Tuning a helical minibinder against a moth syntaxin domain

A lone tyrosine, perched on a loop at one end of a long helical face, is the most distinctive residue of this site. The target is a syntaxin N-terminal domain-containing protein from the moth family Noctuidae, and the face mixes aliphatic side chains with charged and polar ones.

Target sequence: MSDIFHSSCYTSRTSGYKYRTLSTNTGDRRSRDSREDSAYERKFRELRKAILTRVNKEVNQTHKARHTILDKFTKLDAKIDSMLELQNTVALLRQDLIAAGNSIMDILSKVDRIEGYNSRSEMMSFQSQMTNLRVQARSIAEEKEEQDSIVTHI

Starting binder: MEVEDLLEKLKKIKEKRAKGEDPGDEEEEFQEDKRDYVSDFSEFVKKLKKYKDADDEDELPSFEELKKFLKAFKDPYEFTKALEEFIVELAKEL

In silico complex, binder last:
């Protein structure tokens, strides 16, 4: 019992364990006990190695998944910011286009005694066309999206 | 930069995307040019509003000054058409 529990400590060959009789059996027994301890230690090392290999595999898979998720969030955040900026840009351009047209019309009304100014007529047409084109273009874009959705549904 | 040039750049980017190509640096350059144009056009509108709100005839531009002020545009009709087309193409990106 002590030999097994203290196999490393029980290296003494002086065991009086009726060693004369047990020497022969002790030799076989020590050889088998040493072989069992070595086999047990080899199994433990193989188990430890298998666990460490599994842990490393799981860590690597986790790092890959995390990297993929972070990359996707970065791209999504950039797209959302781009869409918000684009929405603001479209709104500002539309407001400024309307304001430009209205301001040109008012300026021409104040300087209408400038004789022979052909560009005043073009500015009046310009204002009317700017307003009509803006409204019409928005409606066309909205109708195209609706038609594409219907066609896809069919 | 002229609005026609912006529209052409945008159409190129859209064409590359339809082919599955990455527009890369062309996208960044377009975004800078767009931002600059939006700012420049806003300043132009502010100047127009200043003239619109003028109560004194001395504050109004002369005909020659107005021509110089609008000089950057080829033709008022072509400018309107190009800008509205640009706005529509931008809105399609939403």

That tyrosine is the target's Tyr117. The 94-residue binder meets the site mainly through its second and third helices. Nothing here was tested at the bench: the structures and all changes in binding are computed. Each mutant is made from, and compared with, the best design so far, called the template. Mutations always refer to the binder.

1. D53W gives a far poorer predicted binder. Asp53, at the end of helix 2, only grazes the target's Lys110, and with tryptophan there the complex can no longer be placed reliably. So light a contact explains little, though trading a small acid for a bulky ring beside a lysine may be unfavorable.

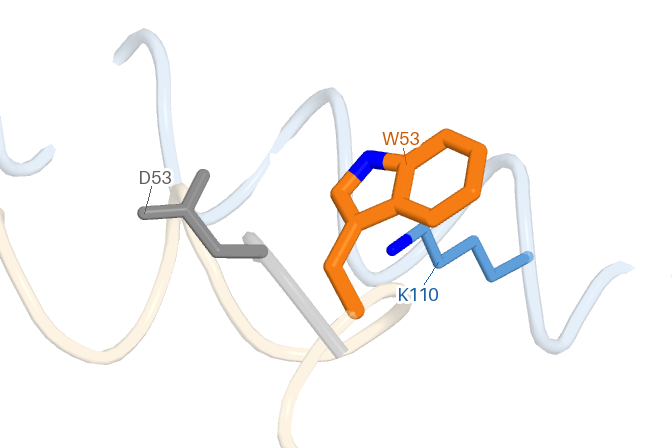
D53W laid onto the template's pose near Lys110, with the old side chain gray, the new one orange and target residues blue. Dashes in these pictures mark polar contacts in a single prediction; the text follows the consensus of the predictions, so the two can differ.

2. With K52Y and L90M, the mutant is a much poorer predicted binder. Lys52 in helix 2 lies against the target's Ser103 and Asp106 and forms a backbone hydrogen bond to Lys110, while the binder's Leu90 in helix 3 rests on the target's Leu86. No dependable binding mode remains. A rigid ring may crowd the polar patch around Asp106, but the two effects cannot be separated.

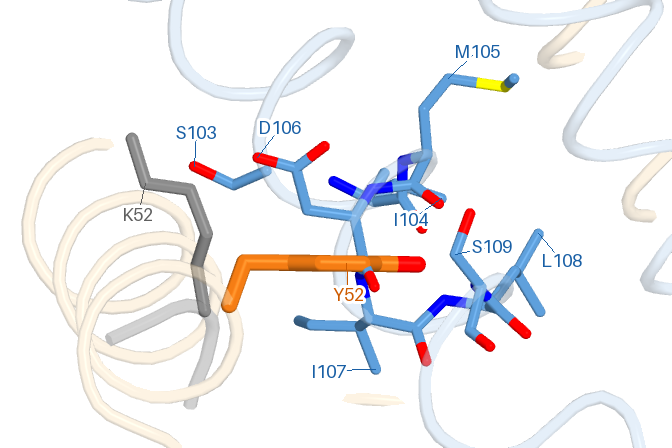
K52Y laid onto the template's pose, beside target residues Ser103 through Ser109.

3. F63P with T80K makes a better predicted binder, which becomes the template. At the start of helix 3, proline keeps phenylalanine's contact with the target's Ile114 and exchanges Tyr117 for Glu115. Lys80 reaches the target's Leu97, whereas threonine met Met130. The binder's Pro76 and Tyr77 let go of the target's Phe126 and Gln129. Proline suits a helix's first turn, and lysine's long stem can cover a leucine, so either might account for the gain.

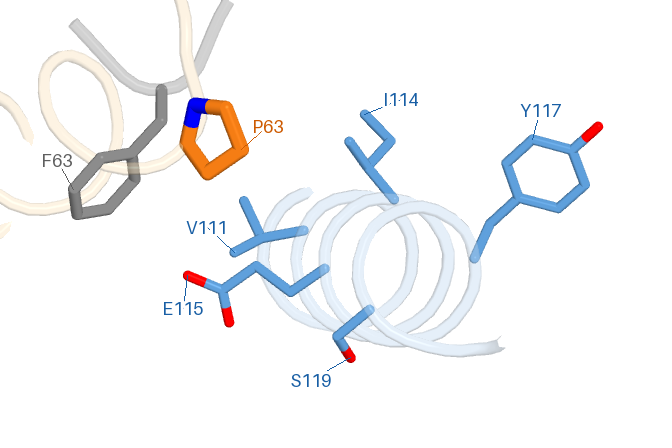
F63P among the target's Val111, Ile114, Glu115 and Tyr117.

4. The pair F41Y and I87T yields a poorer predicted binder. Phe41 in helix 2 covers the target's Asp96 and Leu97, but tyrosine retains only Asp96. Ile87 in helix 3 sits against the target's Leu93 and Arg94, while threonine meets Met83 instead. The binder shifts, gaining a salt bridge from Lys34 to the target's Glu85 but giving up further contacts with target leucines. Both mutations add a hydroxyl near a greasy surface, a plausible cost.

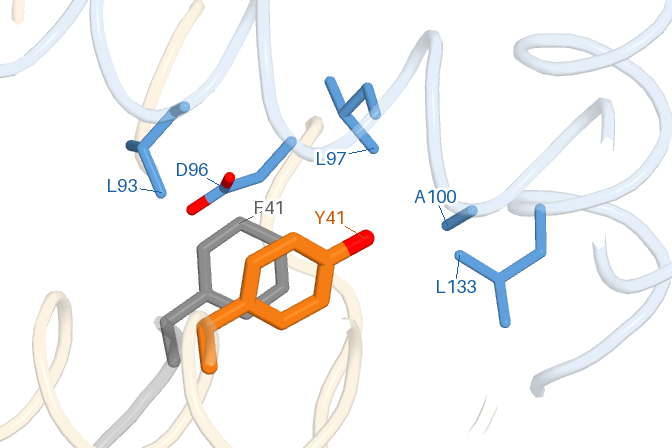
F41Y with the old binder laid onto the new pose, near the target's Leu93, Asp96, Leu97 and Ala100.

5. Combining R35Y, Y51R and E93I produces a far poorer predicted binder. In the template, Arg35 forms a salt bridge with the target's Glu85, Tyr51 leans on Ile107 and makes a backbone hydrogen bond to Lys110, and the binder's Glu93 just brushes the target's Leu86. The mutant has no convincing placement. Replacing a ring with a positive charge near Lys110 is one possible cause among several.

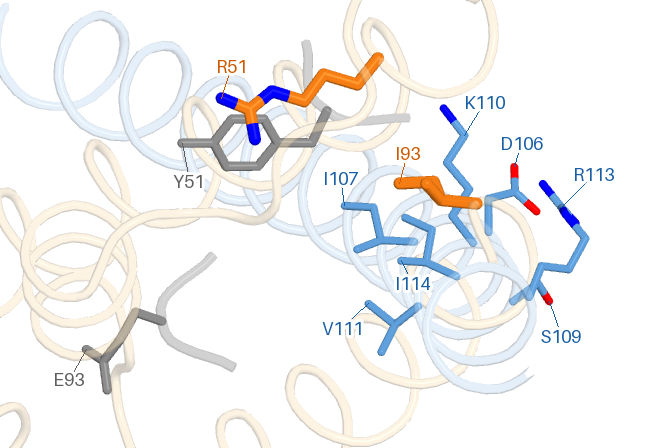
Y51R and E93I laid onto the template's pose, with the target's Asp106, Ile107, Lys110 and nearby residues.

6. P63L plus L83P is a much poorer predicted binder. The binder's Pro63 touches the target's Ile114 and Glu115, and its Leu83 touches Leu97; after mutation, the arrangement of the complex is uncertain. Position 63 has already held a large hydrophobic residue, so suspicion falls on the new proline, which would interrupt backbone hydrogen bonding in the middle of helix 3.

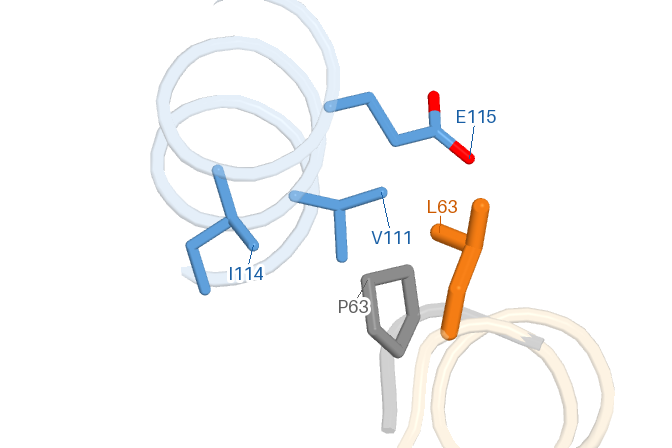
P63L laid onto the template's pose, facing the target's Val111, Ile114 and Glu115.

7. A poorer predicted binder results from E93S and L94Q. Binder position 93 skims the target's Leu86 as either glutamate or serine. The terminal Leu94 contacts the target's Met83, Leu86 and Gln87, and glutamine keeps only Met83 and Leu86. The salt bridge from Arg35 to the target's Glu85 also disappears. A polar amide is probably a worse cover for these nonpolar residues, although the serine may contribute.

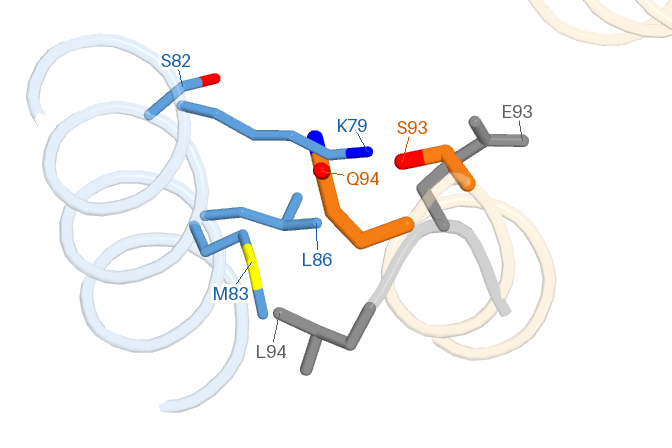
L94Q and E93S with the old binder laid onto the new pose, near the target's Lys79, Ser82, Met83 and Leu86.

8. Y37F, K52S and L70I together give a better predicted binder, and all pass into the template. Position 37 still only grazes the target's Leu93. Ser52 preserves lysine's contact with Ser103 and backbone bond to Lys110, and now hydrogen-bonds to the target's Asp106. Ile70 in helix 3 adds the target's Ile107 to Ile104 and Leu108. The binder's Val45 gains Ala99, while its Lys34 leaves Thr89. The new hydrogen bond and the broader nonpolar contact are both reasonable explanations.

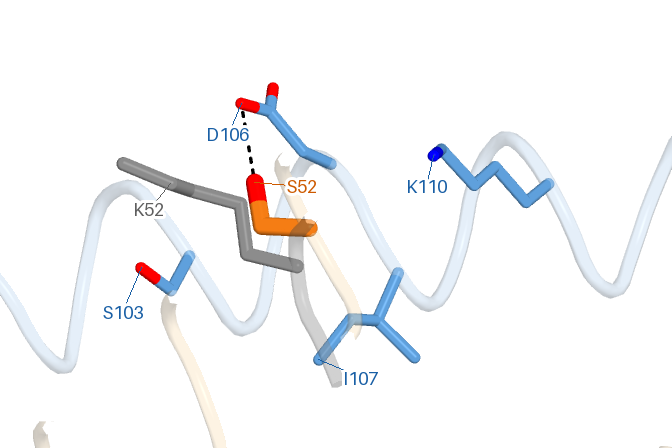
K52S beside the target's Ser103, Asp106, Ile107 and Lys110.

9. Y51H alone makes a far poorer predicted binder. Tyr51 lies on the target's Ile107 and shares a backbone hydrogen bond with Lys110, whereas the histidine mutant finds no reliable position. Histidine offers the same backbone, so the side chain evidently matters. A large, mostly nonpolar ring seems to suit Ile107, which would also fit the result with arginine in mutant 5.

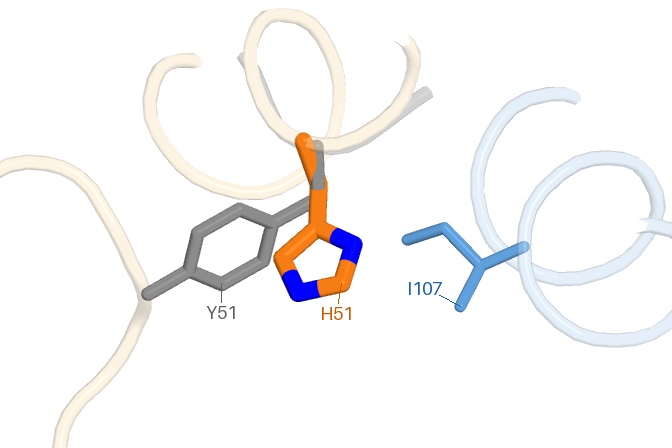
Y51H laid onto the template's pose, next to the target's Ile107.

10. The mutant carrying V45F, L66I and F73M is a much poorer predicted binder. Val45 in helix 2 fits against the target's Asp96 and Ala99. In helix 3, Leu66 meets the target's Ile107 and Val111, and Phe73 has no persistent partner. The mutant cannot be positioned with confidence. Phenylalanine may be too large for valine's space, though either other mutation could disturb the binder's own packing.

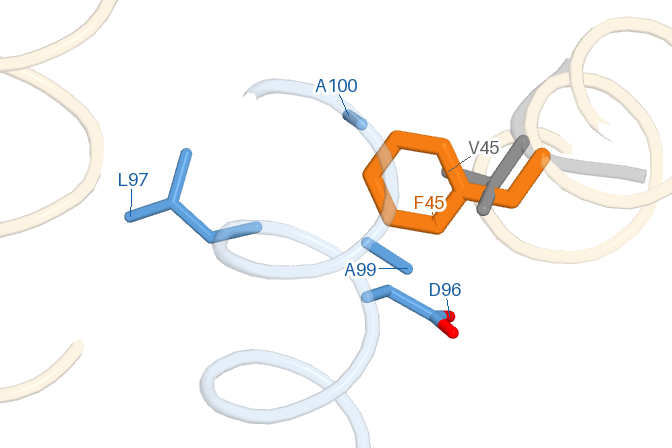
V45F laid onto the template's pose, by the target's Asp96, Leu97, Ala99 and Ala100.

11. Q31I, Y77L and A91S leave the mutant neither a better nor a poorer predicted binder, and the template stays. Binder positions 31 and 77 lack a lasting target contact before and after. Ala91 rests on the target's Val90, while serine only brushes Val90 and Arg94. The binder moves, but these positions appear to contribute little in this template.

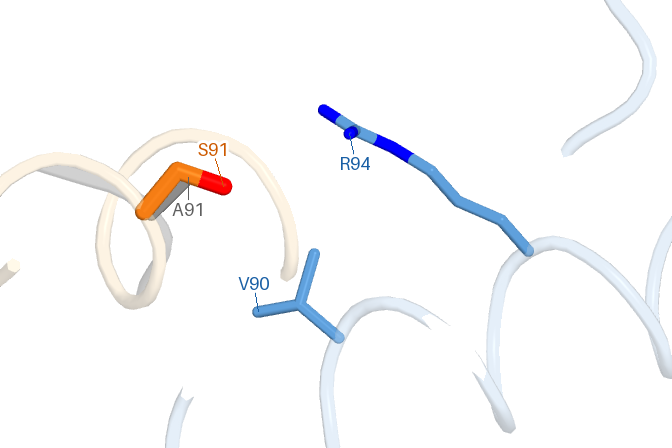
A91S with the old binder laid onto the new pose, near the target's Val90 and Arg94.

12. P76A gives a better predicted binder and is carried forward. Pro76, within helix 3, has no consistent target contact, but alanine settles against the target's Leu97. The binder repositions: Lys34 gains a salt bridge to the target's Glu85 and a contact with Thr89, while Arg17 comes near the like-charged Lys79. The binder's Val45, Leu48 and Pro63 lose the target's Ala99, Ile107 and Ile114, respectively. Alanine restores a backbone NH, probably allowing a more regular helix to lie along the target.

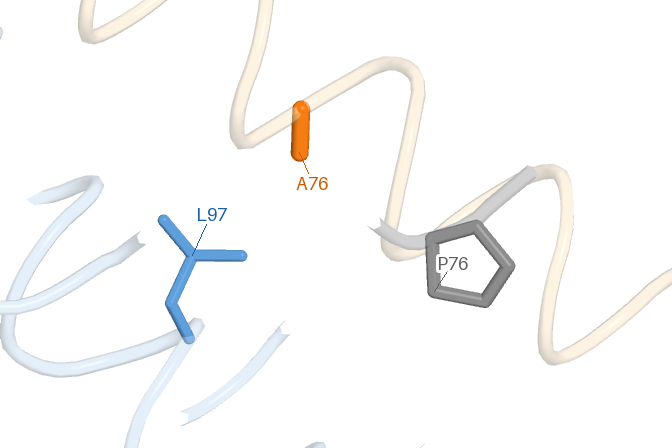
P76A with the old binder laid onto the new pose, beside the target's Leu97.

13. L66I on its own is a comparable predicted binder and is not kept. Leu66 now contacts the target's Leu108 and Phe126, and isoleucine adds Val111 without evident benefit. Either aliphatic shape seems to serve. This points toward V45F or F73M in mutant 10, although that template sat differently.

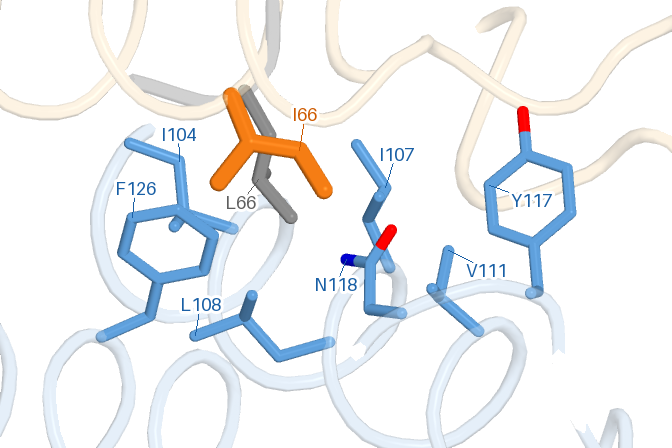
L66I among the target's Leu108, Val111, Phe126 and their neighbors.

14. With F37H and L83I, the predicted binder is about as good as the template, which remains. Position 37 grazes the target's Leu93 with either ring. Ile83 keeps leucine's contact with the target's Val90 and swaps Thr89 for Leu86. The binder's Arg35 regains its salt bridge to Glu85, but its Phe69 and Phe79 lose the target's Ile104 and Leu93. Gains and losses may simply cancel.

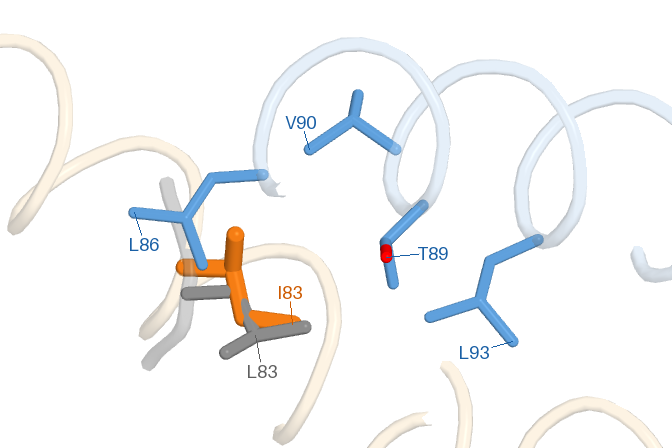
L83I facing the target's Leu86, Thr89, Val90 and Leu93.

15. R35E and D53E make an essentially equivalent predicted binder, so neither is adopted. Arg35 has no stable partner in this template, and glutamate brings a like charge near the target's Glu85 with no apparent net penalty. Glu53 brushes the target's Lys110 as aspartate does. Both positions seem peripheral, and here position 53 keeps the acid it lost in mutant 1.

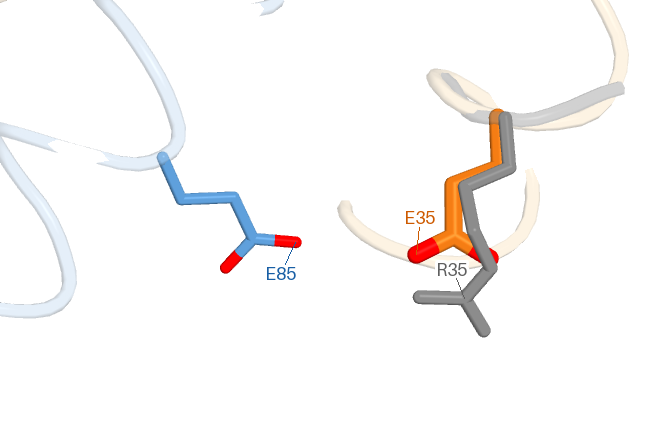
R35E near the target's Glu85.

16. K74E with A91S is a poorer predicted binder. Lys74 in helix 3 lies along the target's Leu133, whereas glutamate merely skims Gln136. Position 91 grazes the target's Met83 either way. The binder's Tyr77 moves from the target's Ala137 to Ile140, and its Glu84 approaches the like-charged Glu143. A91S appeared in the neutral mutant 11, so the loss of lysine's long stem is the likelier cause, though it is not isolated.

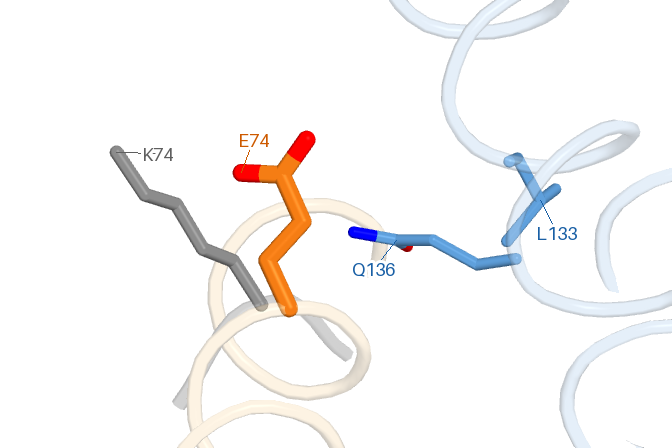
K74E near the target's Leu133 and Gln136.

The best design is mutant 12, which carries Y37F, K52S, F63P, L70I, P76A and T80K. It is a far better predicted binder than the starting design, with a confidently modelled interface.

Final binder: MEVEDLLEKLKKIKEKRAKGEDPGDEEEEFQEDKRDFVSDFSEFVKKLKKYSDADDEDELPSPEELKKFIKAFKDAYEFKKALEEFIVELAKEL

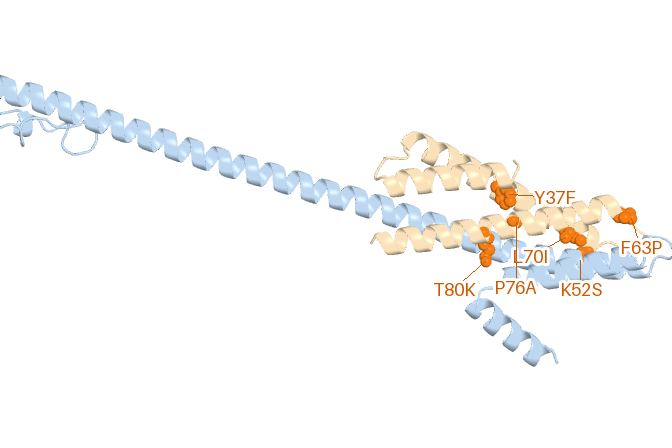
The final complex, with the target pale blue, the binder pale orange and side chains that differ from the start as orange spheres.

The predictions favor nonpolar cover along the target's helical face. The binder's Phe41, Ala76 and Tyr77 and the stem of Lys80 gather around the target's Leu97. Phe73 spans the target's surface from Leu97 and Ile104 to Met130 and Leu133, with Lys74 alongside. Aliphatic side chains at binder positions 66 and 70 meet the target's Phe126, and those at 83, 87, 90 and 94 cover the stretch from Met83 to Val90.

Near the target's loop, the predictions favor tyrosine at binder position 51 over Ile107, serine at 52 to bond with Asp106, and proline at 63 against Tyr117, with backbone hydrogen bonds to the target's Lys110 and Tyr117. Salt bridges join the binder's Lys34, Lys67 and Glu93 to the target's Glu85, Glu122 and Lys79, respectively.

They disfavor histidine at binder position 51, tryptophan at 53 and proline within helix 3 beyond its first turn. Less certainly, since these mutations came with others, they argue against large rings at 45 and 52, arginine at 51, more polar residues at 41, 87 and 94, and an acid at 74.